Mutating a minibinder against a Cronobacter DUF2622 protein

The target is a DUF2622 domain-containing protein from Cronobacter.

Target sequence: MFSVRVELRNSETADYTALHEKMKAHGFYQFARFPGSDDFFSLPDAEYVFYNVSGTESVFYVGHLAKNIAQQIRPNPRIVVYEIKDSFQLGLDKF

Starting binder sequence: MTKLEKFIEKRPDQLKKMFGDEYPSDIKYLIEFYKKYGESVKSPGELAAKLEEDLKSSKYSPEEFARKYGRFAMVLTAAMESN

All structures and binding outcomes described here are computed predictions, not measurements.

The first design makes two mutations in the binder, Leu15Phe in helix 2 and Ala73Arg in helix 5. Leu15 has no lasting target contact, while Ala73 rests against target Tyr51. Predicted affinity increases, and this design becomes the incumbent, the best so far and the basis for further mutation. Phe15 grazes target Phe40, and Arg73 stays against target Tyr51. Binder Arg11 gains a salt bridge and hydrogen bond to target Asp38, and binder Glu52 a hydrogen bond to the backbone of target Ser54. Either mutation could be responsible.

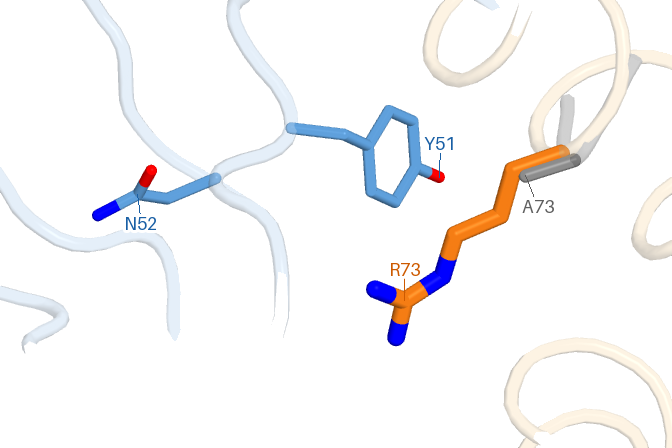
Ala73Arg beside target Tyr51 and Asn52, with the old side chain gray, the new one orange and target residues blue. Only one of the repeated predictions is pictured each time, with dashes for its possible hydrogen bonds; the text goes by what most predictions agree on, which may be fewer bonds.

Ala66Ser adds a hydroxyl to a helix 5 residue that brushes target His26 and Gly27. The design is predicted to bind worse. Ser66 lightly meets target Ala25 and His26, and helix 5 gains backbone hydrogen bonds to target Tyr29, but the salt bridge to target Asp38 and the hydrogen bonds to target Ser54 disappear. The binder may have shifted unfavorably.

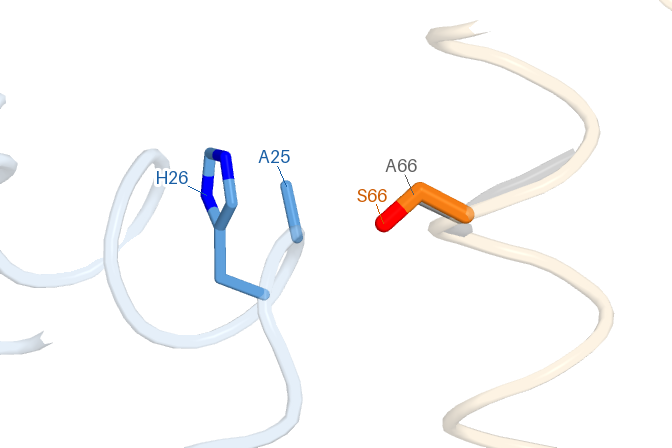
Ala66Ser near target Ala25 and His26, with the old binder laid onto the new pose.

In helix 2, Lys17Tyr replaces a lysine lying against target Phe95. Predicted affinity decreases sharply. Tyr17 still meets that ring, but binder Arg11 loses its polar bonds to target Asp38. Phe95 ends the target chain, so a flexible, positive side chain may suit its surroundings better than another aromatic ring.

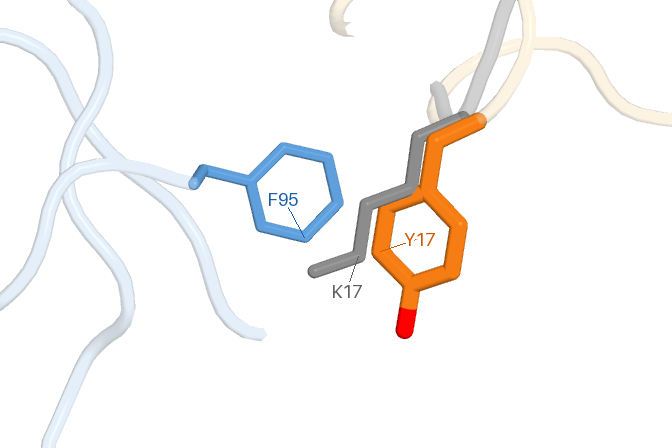
Lys17Tyr beside target Phe95.

The next design pairs Phe15Trp with Ser82Ile in the binder's tail. The old residues lightly touch target Phe40 and Asp38, respectively. It is predicted to bind far worse, and its placement on the target is too uncertain to read contacts from. Both mutations add bulk, so crowding is plausible at either site.

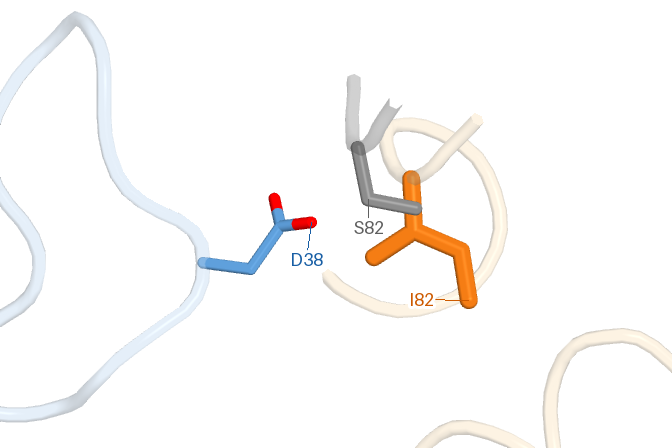
Ser82Ile near target Asp38.

Tyr37Asn changes a helix 3 residue that makes no regular contact with the target. Predicted affinity falls steeply, and no reliable binding arrangement emerges. The tyrosine may support the binder's own fold in a way that a small, polar asparagine cannot.

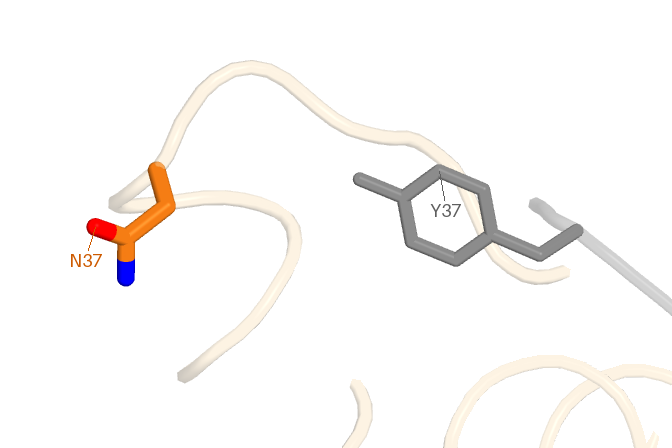
Tyr37Asn laid onto the earlier design's pose, with no target residue close enough to draw.

Also in helix 3 and off the interface, Ile31Lys exchanges a hydrophobic side chain for a charged one. Predicted affinity is essentially unchanged, and the incumbent stays. Lys31 does not engage the target either, and its charge can presumably reach solvent.

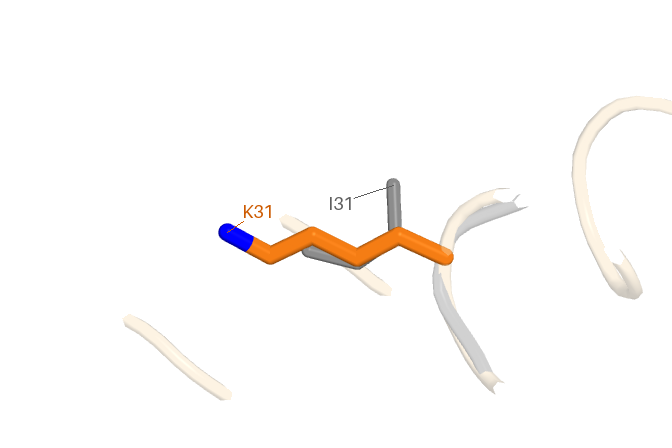
Ile31Lys, with no target residue close enough to draw.

Arg73Leu removes the charge from the residue lying against target Tyr51. This design is predicted to bind worse. Leu73 keeps that contact, but binder Glu52 loses its hydrogen bonds to target Ser54. Hydrophobic contact alone seems not to replace arginine, whose length or charge may help position the neighboring interface.

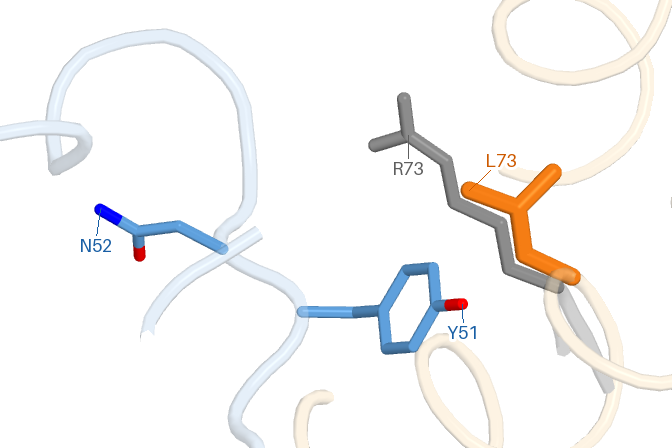
Arg73Leu beside target Tyr51 and Asn52.

Gln14Trp in helix 2 is combined with Val75Ala in helix 5. Gln14 sits against target Phe40 and Phe95 and hydrogen-bonds to the backbone of Phe40, a residue that Val75 only grazes. Predicted affinity decreases greatly, and the binder's position becomes uncertain. Tryptophan may be too large to reproduce glutamine's hydrogen bond, or alanine may leave a gap in the binder's packing.

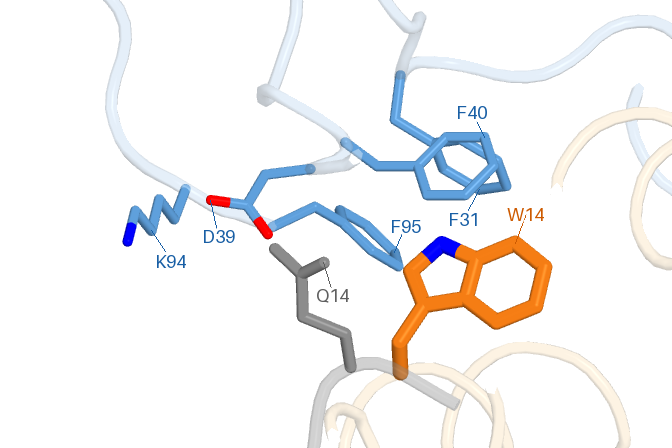
Gln14Trp among target Phe31, Asp39, Phe40, Lys94 and Phe95.

Glu52Asn in helix 4 comes together with Arg71Trp in helix 5. Glu52 touches target Val53 and hydrogen-bonds to target Ser54, while Arg71 leans on target Tyr29. A large decrease in predicted affinity follows. Trp71 reaches target Phe31 as well as Tyr29, but Asn52 loses hold of the target, binder Phe65 leaves target Val53, and binder Arg11 loses its polar bonds to target Asp38. These losses probably outweigh the added aromatic contact, though the mutations cannot be judged separately.

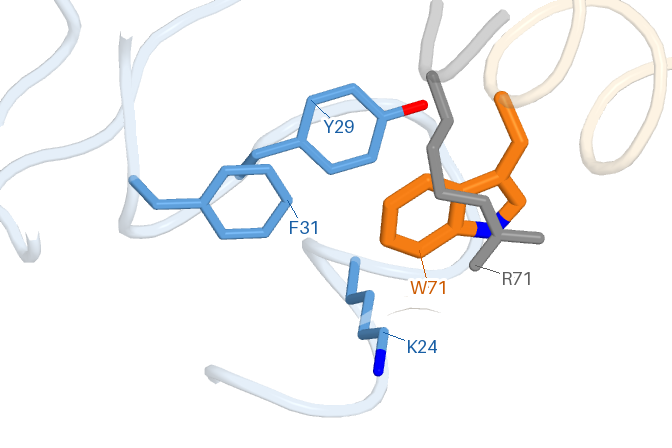
Arg71Trp near target Lys24, Tyr29 and Phe31.

Phe72His puts a smaller, more polar ring at a helix 5 position with no persistent target contact. The design is predicted to bind better and becomes the incumbent. His72 also stays off the target, but binder Gln14 gains a hydrogen bond to the backbone of target Phe95. The effect is probably indirect, perhaps through how the binder's helices settle together.

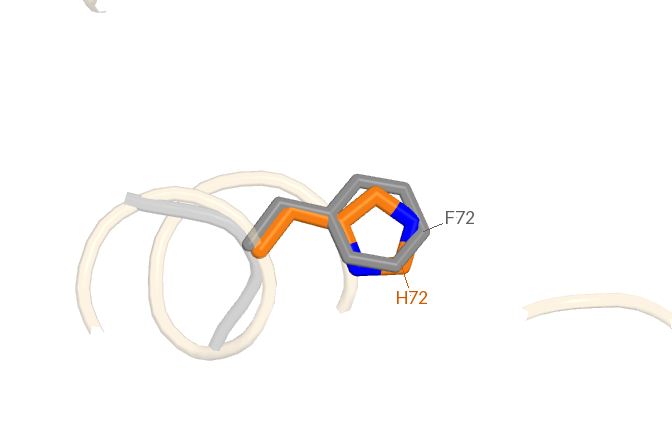
Phe72His, with no target residue close enough to draw.

Arg67Ser shortens a helix 5 residue that rests on target Ala25 and makes a backbone hydrogen bond to target Tyr29. Predicted affinity decreases. Ser67 keeps that bond and adds another to Tyr29, but the Ala25 contact goes, and binder Met74 parts from target Val49. The extra hydrogen bond apparently does not repay the lost packing.

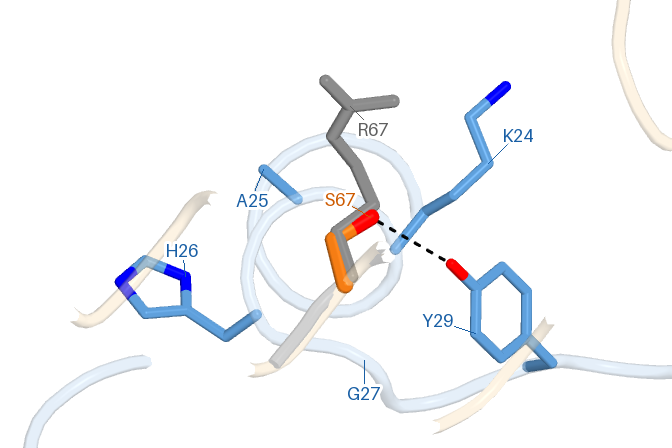
Arg67Ser beside target Lys24, Ala25, His26, Gly27 and Tyr29.

Ala66Ser returns, now in the binder carrying His72, where Ala66 still skims target His26 and Gly27. Predicted affinity stays about level, so the incumbent keeps alanine. Ser66 retains both light contacts and brushes target Phe50. This mutation was costly earlier, which suggests that its effect depends on the surrounding sequence.

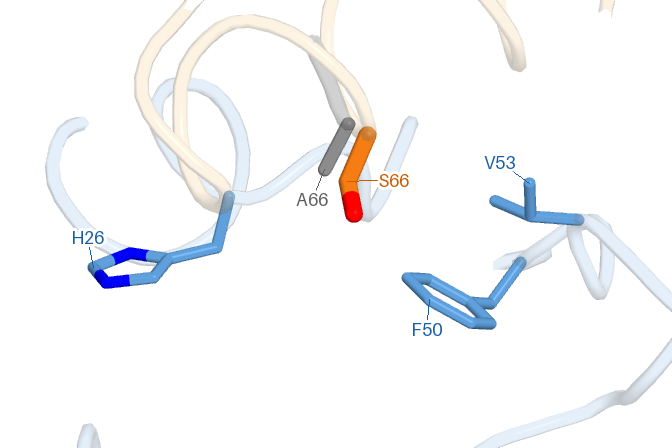
Ala66Ser near target His26, Phe50 and Val53.

Phe15Tyr adds a hydroxyl to the ring that just reaches target Phe40. The result is predicted to bind worse. Tyr15 sits more firmly against Phe40, but binder Phe7 loses its own contact there, and Gln14 loses its hydrogen bond to target Phe95. The larger side chain may gain its contact by displacing its neighbors.

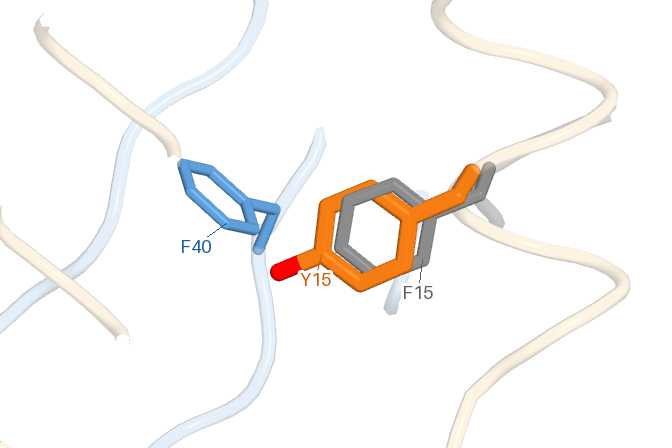
Phe15Tyr beside target Phe40.

Lys17Met replaces the lysine against target Phe95 with an uncharged chain of similar size. Predicted affinity decreases. Met17 preserves the contact, but binder Gln14 no longer hydrogen-bonds to Phe95. Since tyrosine and methionine both meet this ring and both fare worse, lysine's charge probably matters, perhaps by attracting the target's terminal carboxylate.

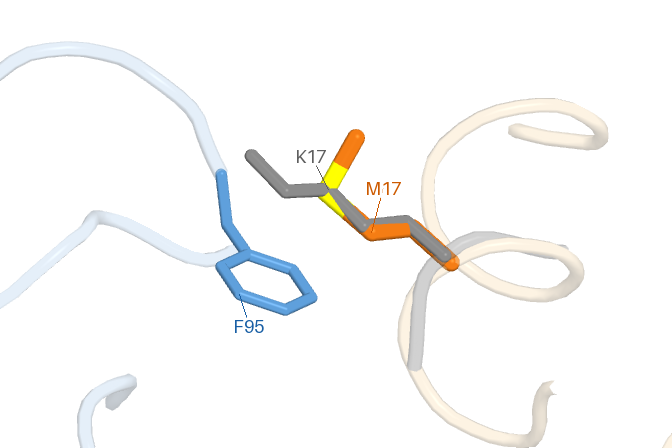
Lys17Met beside target Phe95.

Arg67Tyr and Arg71Ile together replace the arginines lying on target Ala25 and Tyr29, respectively. This design is predicted to bind much worse. Tyr67 spreads across target Lys24, Ala25 and Tyr29, and Ile71 stays on Tyr29 and adds a backbone hydrogen bond to it. Elsewhere, binder Gln14 loses its bond to target Phe95, and Met74 leaves target Val49. These contacts hardly explain so large a drop, and the removal of two positive charges may contribute.

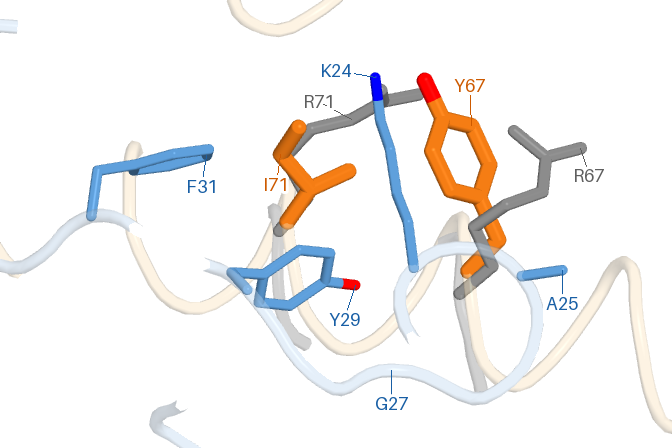
Arg67Tyr and Arg71Ile near target Lys24, Ala25, Gly27, Tyr29 and Phe31.

Another design combines Tyr69Ile in helix 5 with Ser82Tyr. Tyr69 lies against target Val53, and Ser82 grazes target Asp38. Predicted affinity goes down. Ile69 remains on Val53 and Tyr82 presses on Asp38, but binder Met74 loses target Tyr29 and Val49, and binder Ala78 loses target Phe40. Either mutation could have altered how helix 5 sits on the target.

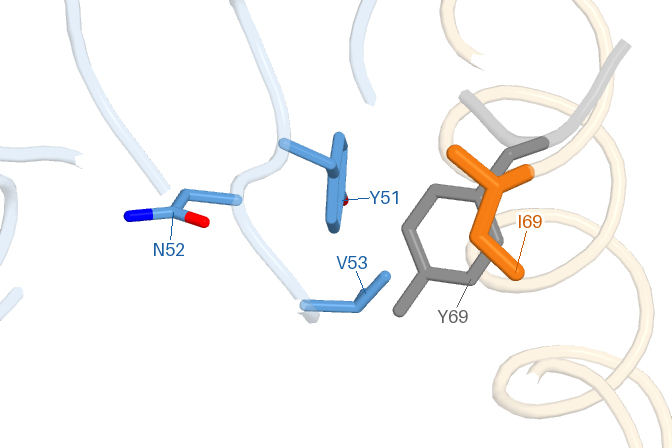
Tyr69Ile beside target Tyr51, Asn52 and Val53.

Glu63Ser trims an acidic helix 5 residue that rests on target His26. Predicted affinity increases, making this the incumbent. Ser63 keeps the same partner, so the contacts do not explain the gain. Removing a negative charge may ease repulsion from the target's acidic residues or reduce the cost of shedding water.

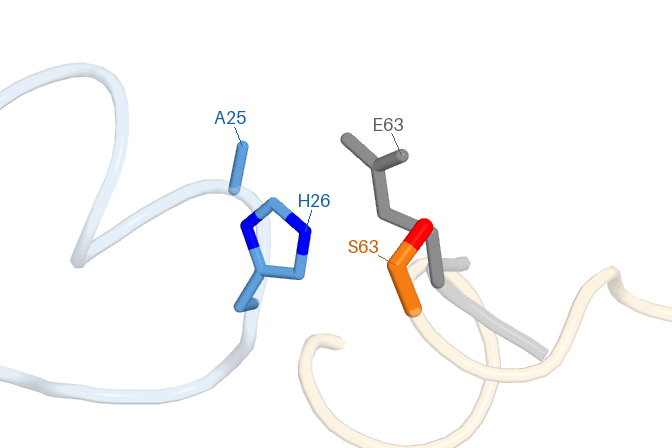
Glu63Ser near target Ala25 and His26.

Ser63Glu restores the glutamate, this time alongside Arg71Gln. Beforehand, Ser63 touches target His26 and Arg71 touches target Tyr29. The pair is predicted to bind far worse. Both contacts survive, and Glu63 also reaches target Ala25. Binder Arg11 gains a salt bridge to target Asp38, but Gln14 no longer lies against target Phe95. The reversal presumably accounts for some of the loss, and both mutations shift the binder's charge in the negative direction.

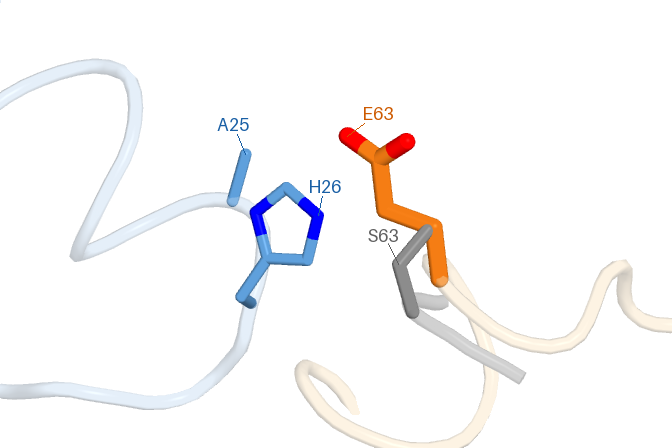
Ser63Glu near target Ala25 and His26.

Phe65Lys and Arg73Ser change the helix 5 residues resting on target Val53 and Tyr51, respectively. Predicted affinity decreases steeply. Lys65 makes no lasting target contact, Ser73 only skims Tyr51, and binder Arg11, Ser82 and Asn83 each lose an interaction with target Asp38. A charged chain likely suits valine poorly, and serine offers tyrosine little surface, though each mutation's share is unknown.

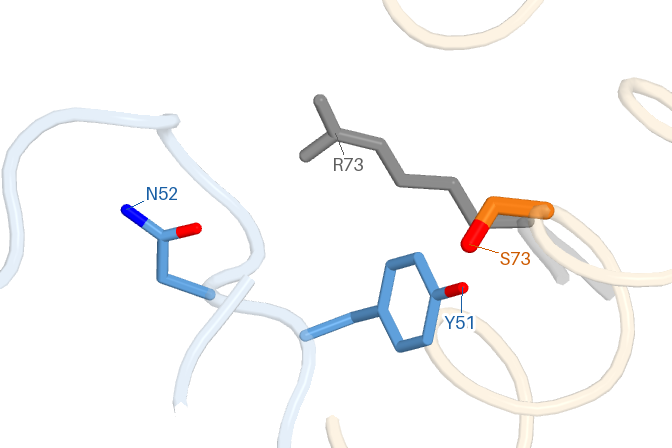
Arg73Ser beside target Tyr51 and Asn52.

The best design overall carries Leu15Phe, Glu63Ser, Phe72His and Ala73Arg. It is predicted to bind far better than the starting binder, and its interface is modelled with confidence.

Final binder sequence: MTKLEKFIEKRPDQFKKMFGDEYPSDIKYLIEFYKKYGESVKSPGELAAKLEEDLKSSKYSPSEFARKYGRHRMVLTAAMESN

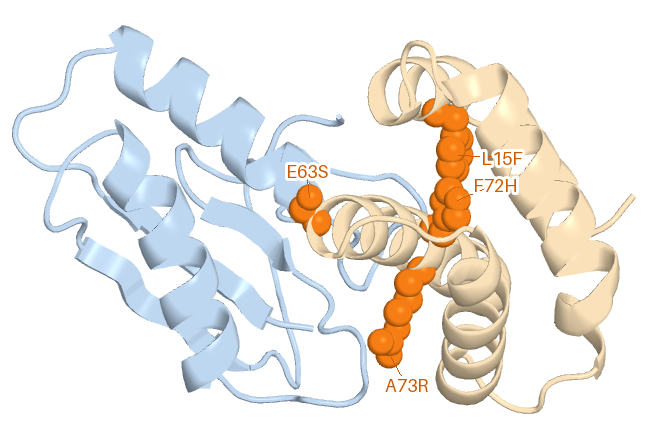
The final complex, with the target pale blue, the binder pale orange and the side chains that differ from the start as orange spheres.

The predictions favor a binder that covers this target's aromatic surface and surrounds it with polar bonds. Hydrophobic binder residues supply the cover: Met74 meets target Tyr29, Phe31, Phe40, Val49 and Tyr51; Phe7, Met18 and Ala78 gather around target Phe40; and Phe65 and Tyr69 lie on target Val53. Among the polar residues, binder Gln14 hydrogen-bonds to target Phe40 and Glu52 to target Ser54, while binder Arg11 and Glu81 form salt bridges with target Asp39 and Arg33, respectively.

Long, positive side chains are favored at binder positions 17, 67 and 73, and possibly at 71, which changes only in pairs. Small, neutral serine is preferred to glutamate at 63, and histidine to phenylalanine at 72. The predictions argue against replacing binder Tyr37 with a small polar residue, against rings larger than phenylalanine at 15 and, less certainly, against added bulk at 14 or 82. They also disfavor gaining one local contact at the expense of established packing and hydrogen bonds elsewhere.